# Nanobody variants against a bacterial group 1 truncated hemoglobin

Target sequence: MAETSLYYKLGGQKAIKAVVEEFYRRMLEDELVNELFKGIDMNRLKAHQTAFLSYALGGPVEYDGRTLREGHKGLNITSEQYERMIRIMNDTLKTFNVSTDDRIKIESFLRSVKPFVVGH

Starting nanobody, numbered sequentially like the target: QVQLVESGGGMVQPGGSLRLSCAASGFTLSYYVMSWVRRAPGKGPEWVSTIWNFSGSTSYADSVKGRFTISRDNAKNTLYLQMNSLKPEDTALYYCATGVSEDNFTAEHWGQGTQVTVSS

Predicted starting complex, target first:
């Protein structure tokens, strides 16, 4: 059997969208990170992040580092805020019954793209 | 212990080819976005190439596009950079790292580098 990407294992675009919705619900409640979203078109942001996460998990979406960096241009996300976002994502994935092993893969990926996000 | 060890550097004539290797230990390379970065004498770091962990999508700096190819072998936990049509301007210390962007080099893990010298 061909290896199934995390994208399909989690339930494809529908599941990824659900994860993104819950992630941003929690982000908007978090005192450290919620200020990042003042004045932001949240529907556009969620759609963009759904595409990013779908790509990141091996889905049928193209995405590169320039797009990620350009999408975060001007947000001024700090390293501390990014680490908090990773924690919130991990907690979100737990509520969707994502295994510990799969959460480790997702966290490792998110840490490896930190330079595309932080400092701009 | 996390380690990235580059090899395959050396002296080569203009127009020649080299293949760099980066052996990873202490972590699973396929969980990370991986990049090659170079540092020419007297210059700061320059992003060269990136391979995305799940999709395998690749990107290249304009200065090396069409001449360099990033790849990986997940079974060997090794990242590669095939360098063709080498120019004197490619002379640099070459590092592998977890993901970096063109303007943020604060990667989580770095190798120590392998020297490439292109001269007559």
């Amino acid at each position: 059997m061909a290896e199934t990407s995390l994208y399909y294992k989690l339930g494809g675009q529908k599941a990824i969208k659900a994860v993104v919705e819950e992630f941003y619900r929690r982000m908007l409640e978090d005192e450290l990170v919620n200020e990042l979203f003042k004045g932001i078109d949240m529907n556009r942001l969620k759609a963009h992040q759904t595409a990013f996460l779908s790509y990141a998990l091996g889905g049928p979406v193209e995405y590169d580092g320039r797009t990620l960096r350009e999408g975060h241009k001007g947000l001024n996300i700090t390293s501390e805020q990014y680490e908090r976002m990773i924690r919130i994502m991990n907690d979100t994935l737990k509520t969707f019954n994502v295994s510990t092993d799969d959460r480790i893969k997702i966290e490792s990926f998110l840490r490896s793209v930190k330079p595309f996000v932080v400092g701009h | 212990q996390v380690q990235l060890v580059e090899s395959g550097g050396g002296m080569v004539q203009p127009g020649g080819s080299l293949r760099l290797s980066c052996a990873a230990s202490g972590f699973t390379l396929s969980y990370y976005v991986m990049s090659w970065v170079r540092r020419a004498p007297g210059k700061g770091p320059e992003w060269v190439s990136t391979i995305w962990n799940f999709s395998g999508s690749t990107s290249y700096a304009d200065s090396v596009k069409g001449r360099f190819t990033i790849s990986r072998d997940n079974a060997k936990n090794t990242l590669y950079l095939q360098m063709n049509s080498l120019k004197p301007e490619d002379t640099a210390l070459y590092y592998c790292a977890t993901g970096v962007s063109e303007d943020n080099f604060t990667a989580e893990h770095w190798g120590q580098g392998t020297q490439v010298t292109v001269s007559s």

All structures and binding effects described here are computed, not measured.

## Trial 1: S101→P

What does proline do in place of serine 101 in the binder's CDR3?

Prediction: Binding is stronger. The starting design has no reliable pose, whereas P101 settles against target P115 and F116, probably because its rigid, nonpolar ring suits those rings. S101→P enters the baseline.

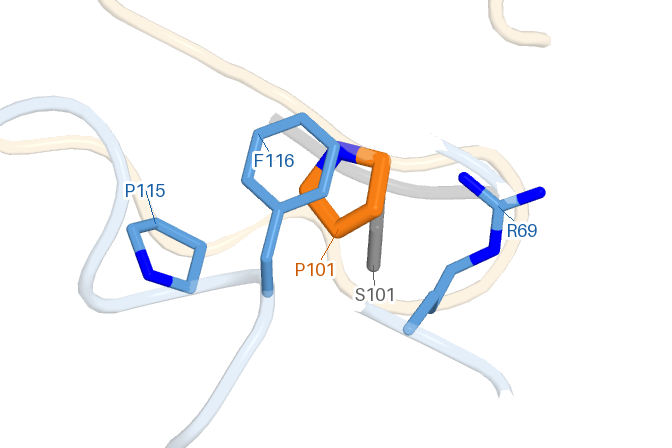
S101→P near target R69, P115 and F116, with the old side chain gray, the new one orange and target residues blue. Throughout, dashed lines are the polar contacts of just the one model drawn; some don't hold up in repeat predictions, and the text doesn't count them.

## Trial 2: Y32→K

How does lysine compare with tyrosine at CDR1 position 32?

Prediction: The effect is strongly negative. Y32 rests against S108 and S112 on a target helix, and the lysine variant cannot be placed with confidence, leaving the cause unclear. The baseline keeps Y32.

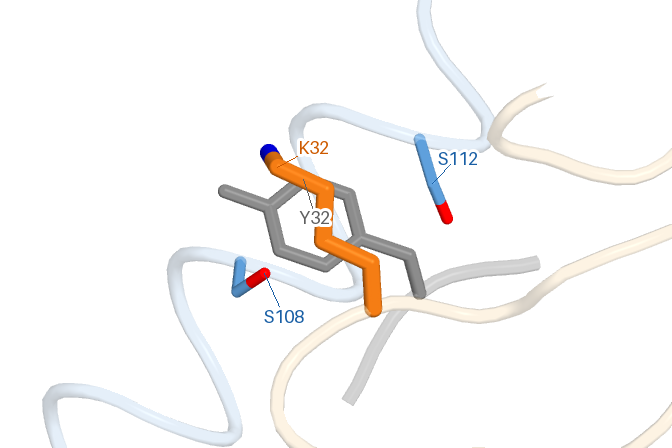
Y32→K beside target S108 and S112.

## Trial 3: D103→N

What happens when aspartate 103 in CDR3 becomes neutral asparagine?

Prediction: Binding is essentially unchanged. D103 forms a salt bridge with target R69, while N103 only grazes it, suggesting that this charge pair adds little here. D103 stays.

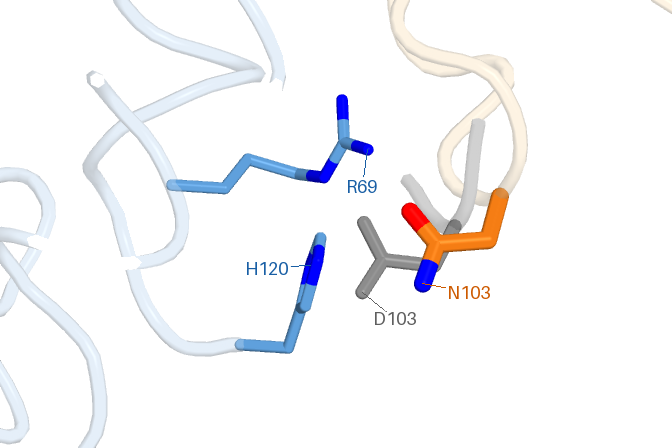
D103→N with target R69 and H120.

## Trial 4: N53→P

How does the binder respond to proline at CDR2 position 53?

Prediction: The effect is positive. Both asparagine and proline lie against target F109. Elsewhere, binder V33 gains packing with target S112, while binder S55 and E108 lose theirs with target Y55 and R111, respectively. Proline may offer F109 a less polar partner or steady the loop. N53→P joins S101→P in the baseline.

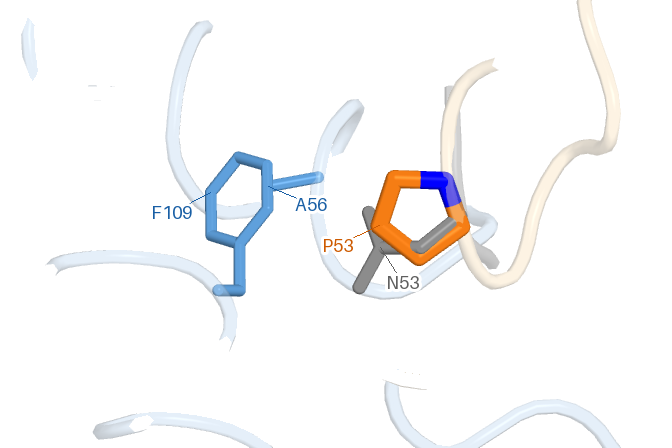
N53→P next to target A56 and F109.

## Trial 5: W52→Q

What follows from exchanging tryptophan 52 in CDR2 for glutamine?

Prediction: Binding is much weaker. W52 spans target Y55, G65, F109 and V113, and with glutamine no dependable pose emerges. A smaller, polar side chain probably cannot cover this largely hydrophobic patch, and W52 remains.

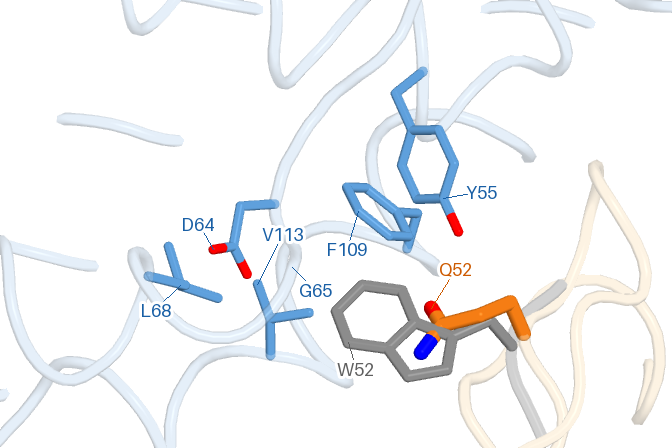
W52→Q among target Y55, G65, F109 and V113.

## Trial 6: Y32→T and N104→M

What is the combined effect of threonine at CDR1 position 32 and methionine at CDR3 position 104?

Prediction: The pair weakens binding. T32 still touches target S112 and hydrogen-bonds to S108, but binder Y31 loses its packing on that serine. M104 lies against target H120, giving up asparagine's hydrogen bond to the target's P115 backbone. Either mutation could be responsible, and neither is kept.

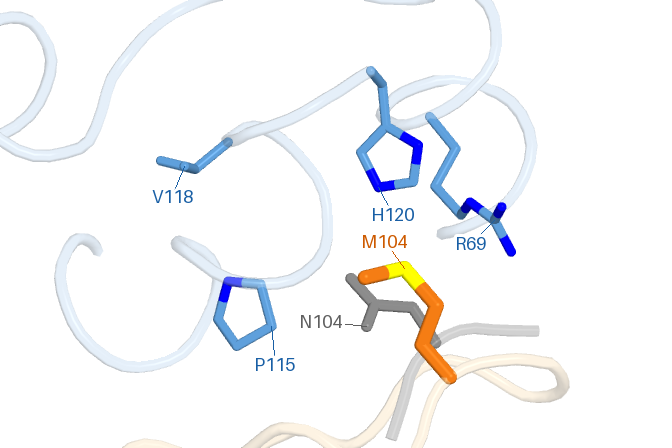
N104→M near target R69, P115, V118 and H120.

## Trial 7: A107→V

What if alanine 107 in CDR3 grows into valine?

Prediction: The effect is large and negative. A107 only brushes target P115, yet the valine variant has no convincing placement. That faint contact does not explain the result, though a branched side chain might disturb the loop. Alanine stays.

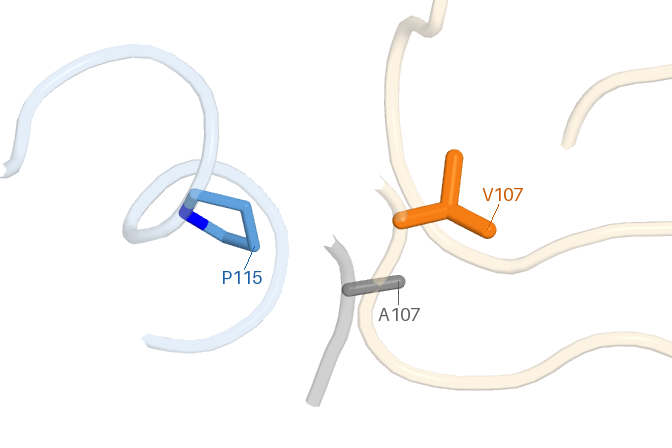
A107→V beside target P115.

## Trial 8: W52→S

How does serine fare at CDR2 position 52?

Prediction: Binding is far weaker. The model no longer settles on a pose, and serine's short, polar side chain seems unable to replace tryptophan's reach across target Y55, G65, F109 and V113. The baseline holds.

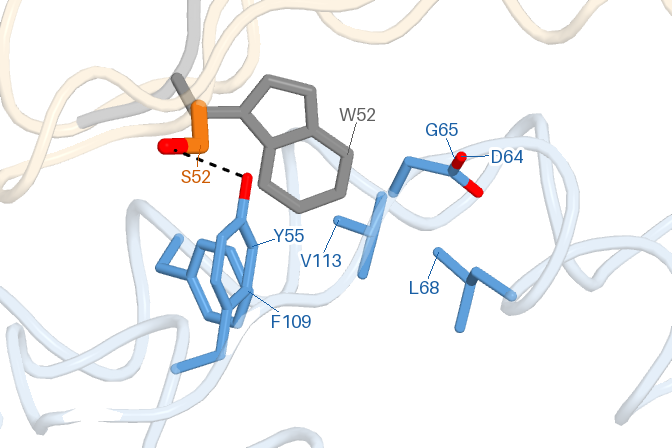
W52→S with target Y55, G65, F109 and V113.

## Trial 9: P53→V and S55→W

What do valine at 53 and tryptophan at 55 do together in CDR2?

Prediction: They weaken binding greatly. In the baseline, P53 sits against target F109 and S55 skims target Y55 and G58; the variant's position is uncertain. Lost rigidity or added bulk could be the cause, but this trial cannot separate them. Both mutations are dropped.

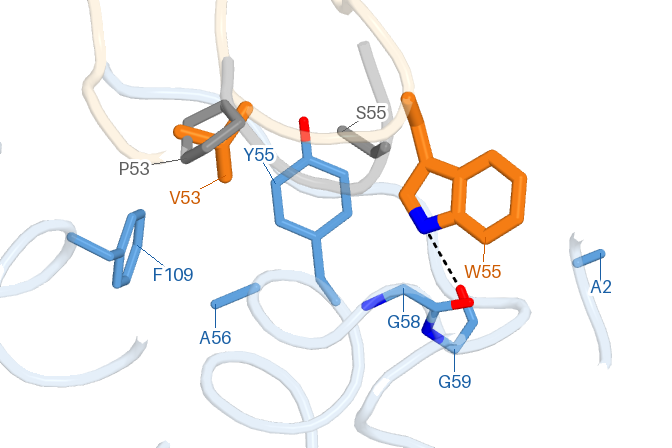
P53→V and S55→W near target Y55, A56, G58 and F109.

## Trial 10: Y32→D

What comes of placing aspartate at CDR1 position 32?

Prediction: The effect is strongly negative. D32 hydrogen-bonds to target S108, where tyrosine packs, and still meets S112. Binder V33 shifts its packing from target S112 to F116, and binder N104 loses its hydrogen bond to the target's P115 backbone. The cost may lie in this wider rearrangement, since the local contacts look reasonable. Y32 is retained.

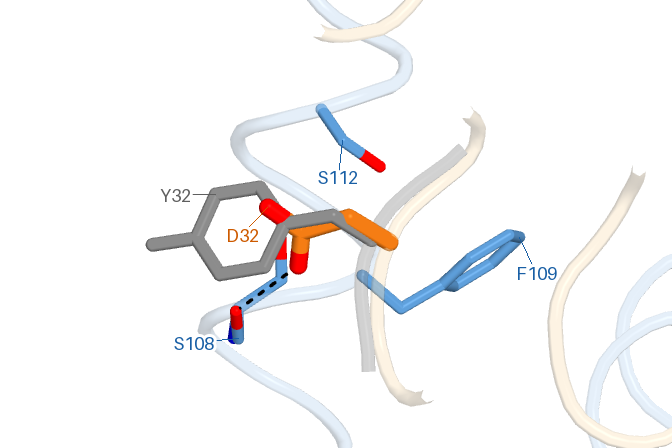
Y32→D alongside target S108, F109 and S112.

## Trial 11: G99→E

How does glutamate compare with glycine at CDR3 position 99?

Prediction: Binding weakens sharply. G99 lies just within reach of target S112, P115 and F116, and the glutamate variant lacks a trustworthy pose. There may be no room for a long, charged side chain, or the loop may need glycine's backbone freedom. G99 stays.

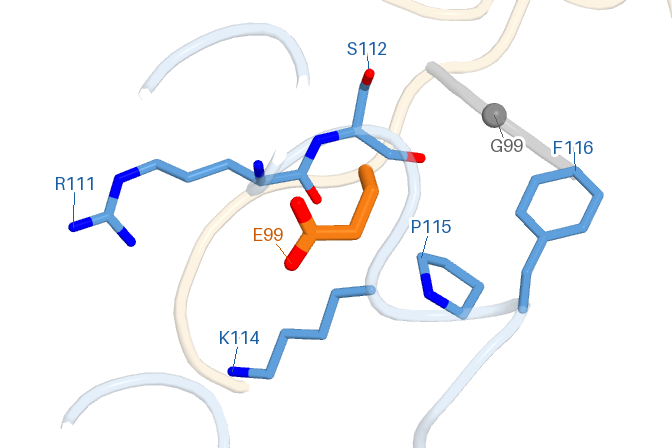
G99→E overlaid on the baseline pose, near target S112, P115 and F116.

## Trial 12: V33→S

What happens when valine 33 in CDR1 becomes serine?

Prediction: Binding is much weaker. V33 nestles against target F109 and S112, and its backbone hydrogen-bonds to S112. The variant cannot be docked reliably. Serine could offer the same backbone bond, so the loss of valine's nonpolar bulk is the likelier cause. V33 remains.

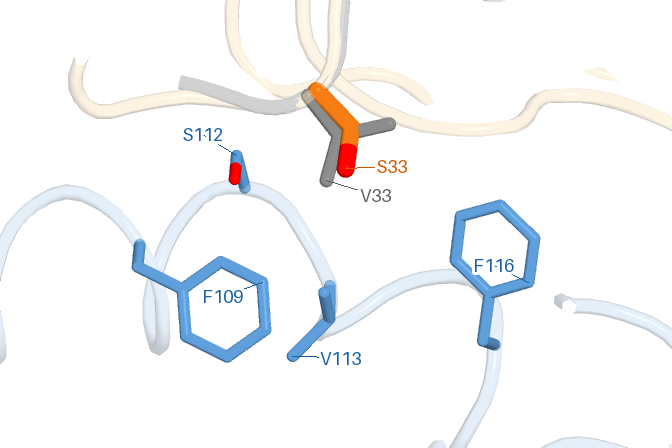
V33→S overlaid on the baseline pose, with target F109, S112, V113 and F116.

## Trial 13: P101→G

What does glycine do at CDR3 position 101?

Prediction: It has a large negative effect. As with the original serine, no clear pose is found. Glycine removes the ring that meets target P115 and F116 and probably loosens the loop. The baseline keeps proline.

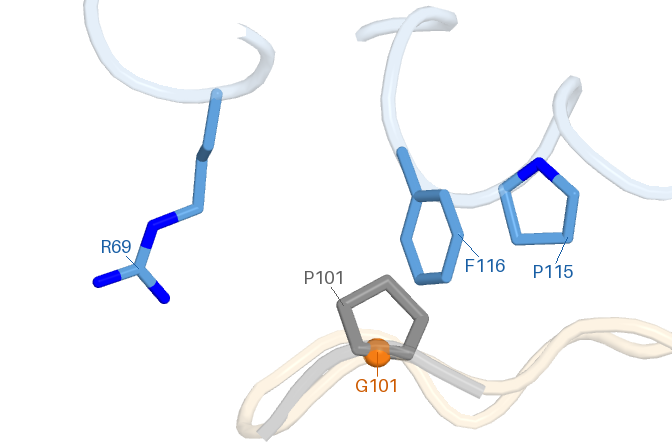
P101→G near target R69, P115 and F116.

## Trial 14: Y32→K and T106→E

How does lysine at CDR1 position 32 fare alongside glutamate at CDR3 position 106?

Prediction: Binding is stronger. K32 preserves the packing against target S108 and S112 and adds hydrogen bonds to the side chain and backbone of S108. Like threonine, E106 hardly reaches target P115, while binder E108 regains contact with target R111.

Lysine's long chain and terminal amine appear to suit the serines. However, Y32→K alone is strongly unfavorable in trial 2, before N53→P, so the difference could reflect E106, P53 or both. Both new mutations enter the baseline.

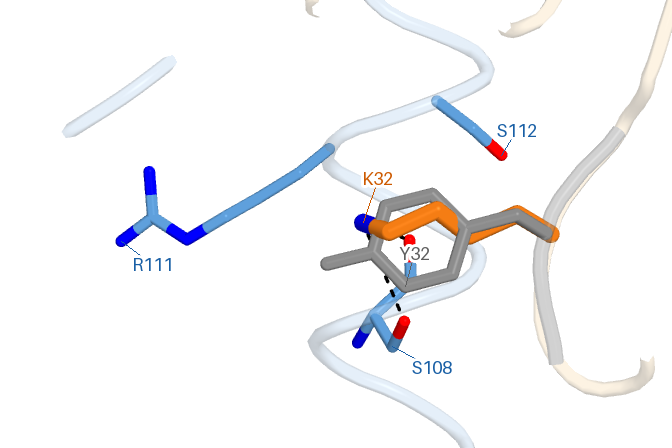
Y32→K with target S108, R111 and S112.

## Trial 15: P101→E

What if proline 101 in CDR3 becomes glutamate?

Prediction: The effect is strongly negative. E101 retains proline's packing with target R69, P115 and F116, adding a salt bridge to R69 and a hydrogen bond to target H120. Binder W52 also picks up target F116. These gains do not explain the outcome; lost loop rigidity or the cost of burying a charge may outweigh them. P101 stays.

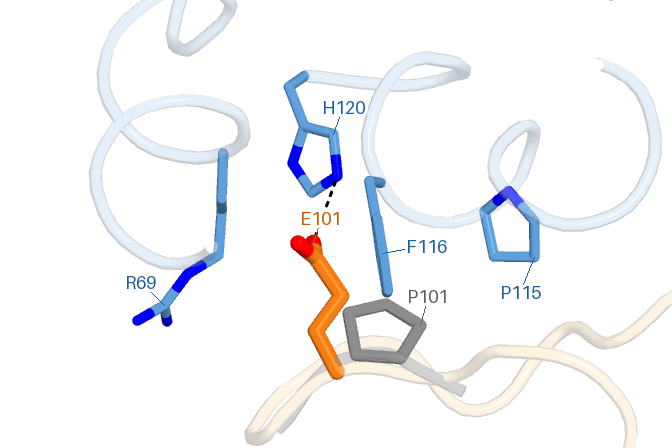
P101→E among target R69, P115, F116 and H120.

## Trial 16: Y31→R and D103→G

What results from arginine at CDR1 position 31 plus glycine at CDR3 position 103?

Prediction: Binding is far weaker. Baseline Y31 leans on target K105 and S108 and shares a backbone-to-backbone hydrogen bond with target F109, while D103 pairs with target R69. The variant has no well-defined pose. Arginine might repel K105, or glycine might slacken CDR3, but neither is tested alone. The baseline is unchanged.

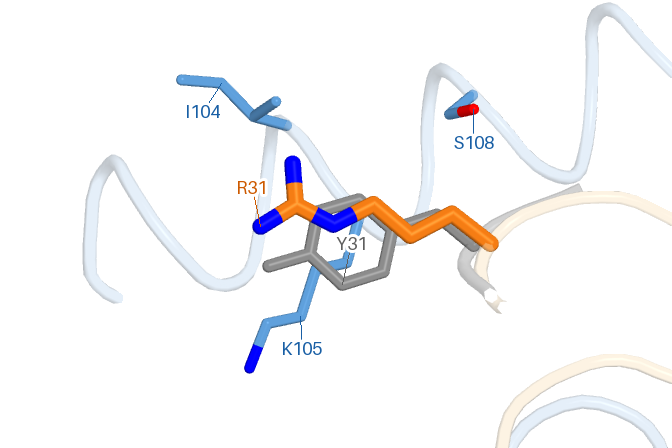
Y31→R beside target I104, K105 and S108.

## Trial 17: E108→I

How does isoleucine compare with glutamate at the binder's CDR3 position 108?

Prediction: Binding drops steeply. E108 lies against target R111, and the isoleucine variant cannot be positioned with confidence. An acidic residue plausibly suits this arginine better than a branched hydrocarbon, although no salt bridge is modelled. E108 is kept.

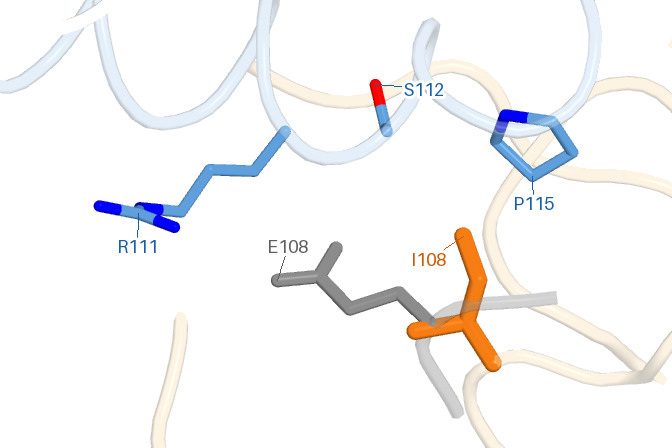
E108→I overlaid on the baseline pose, near target R111, S112 and P115.

## Trial 18: W52→I

What does isoleucine do at CDR2 position 52?

Prediction: Binding is weaker. In this baseline, binder W52 contacts target F52, F109 and V113. I52 merely grazes target A56, and binder N104 loses its hydrogen bond to the target's P115 backbone. A pose survives, unlike with glutamine or serine, suggesting that both nonpolar character and size matter. Tryptophan stays.

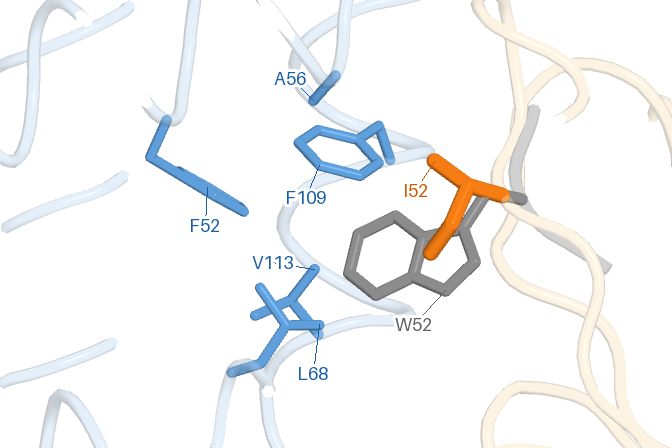
W52→I among target F52, A56, F109 and V113.

## Trial 19: K32→Y and P101→G

What happens with tyrosine back at CDR1 position 32 and glycine at CDR3 position 101?

Prediction: The effect is large and negative. The pair removes the lysine that hydrogen-bonds to target S108 and the proline that meets target R69, P115 and F116, leaving no credible pose. Trial 13 suggests that P101→G could suffice, though in a different background. Neither mutation is adopted.

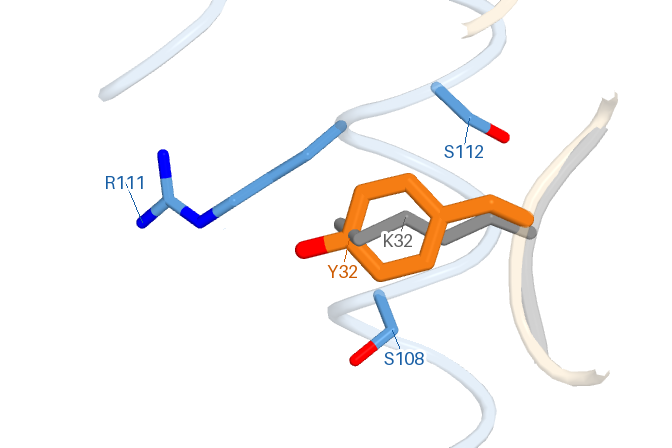
K32→Y next to target S108, R111 and S112.

## The final design: Y32→K, N53→P, S101→P and T106→E

The best design overall comes from trial 14. Its predicted binding is much stronger than the starting nanobody's, and its interface is modelled with moderate confidence.

Final sequence: QVQLVESGGGMVQPGGSLRLSCAASGFTLSYKVMSWVRRAPGKGPEWVSTIWPFSGSTSYADSVKGRFTISRDNAKNTLYLQMNSLKPEDTALYYCATGVPEDNFEAEHWGQGTQVTVSS

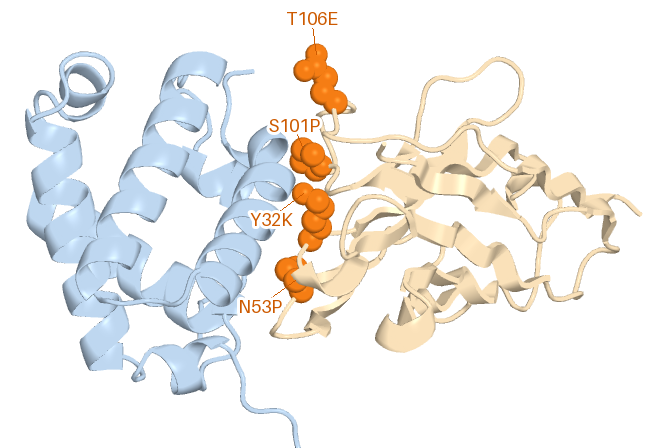
The final complex, with the target pale blue, the binder pale orange and the side chains from Y32→K, N53→P, S101→P and T106→E as orange spheres.

## What this target wants from a binder

The predictions favor nonpolar coverage around target F109. In the binder's CDR2, that means a large aromatic at 52 and proline at 53, with V33 assisting from CDR1. Binder F54, never varied, extends the coverage to target L6, A56, L57 and K105.

Along target K105, S108 and S112, the favored CDR1 combines packing with hydrogen bonds through Y31, K32 and V33. The lysine depends on context, being favored only in a design that also carries P53 and E106.

In CDR3, the models prefer proline at 101 against target P115 and F116, small residues at 99 and 107, and glutamate over isoleucine at 108 beside target R111. Binder N104's hydrogen bond to the target backbone disappears in several poorer variants and seems worth preserving, whereas the charge on binder D103 appears dispensable.

The predictions argue against shrinking binder W52, putting serine at 33 or aspartate at 32, adding bulk at 99 or 107, and replacing P101, even with a residue that makes additional contacts.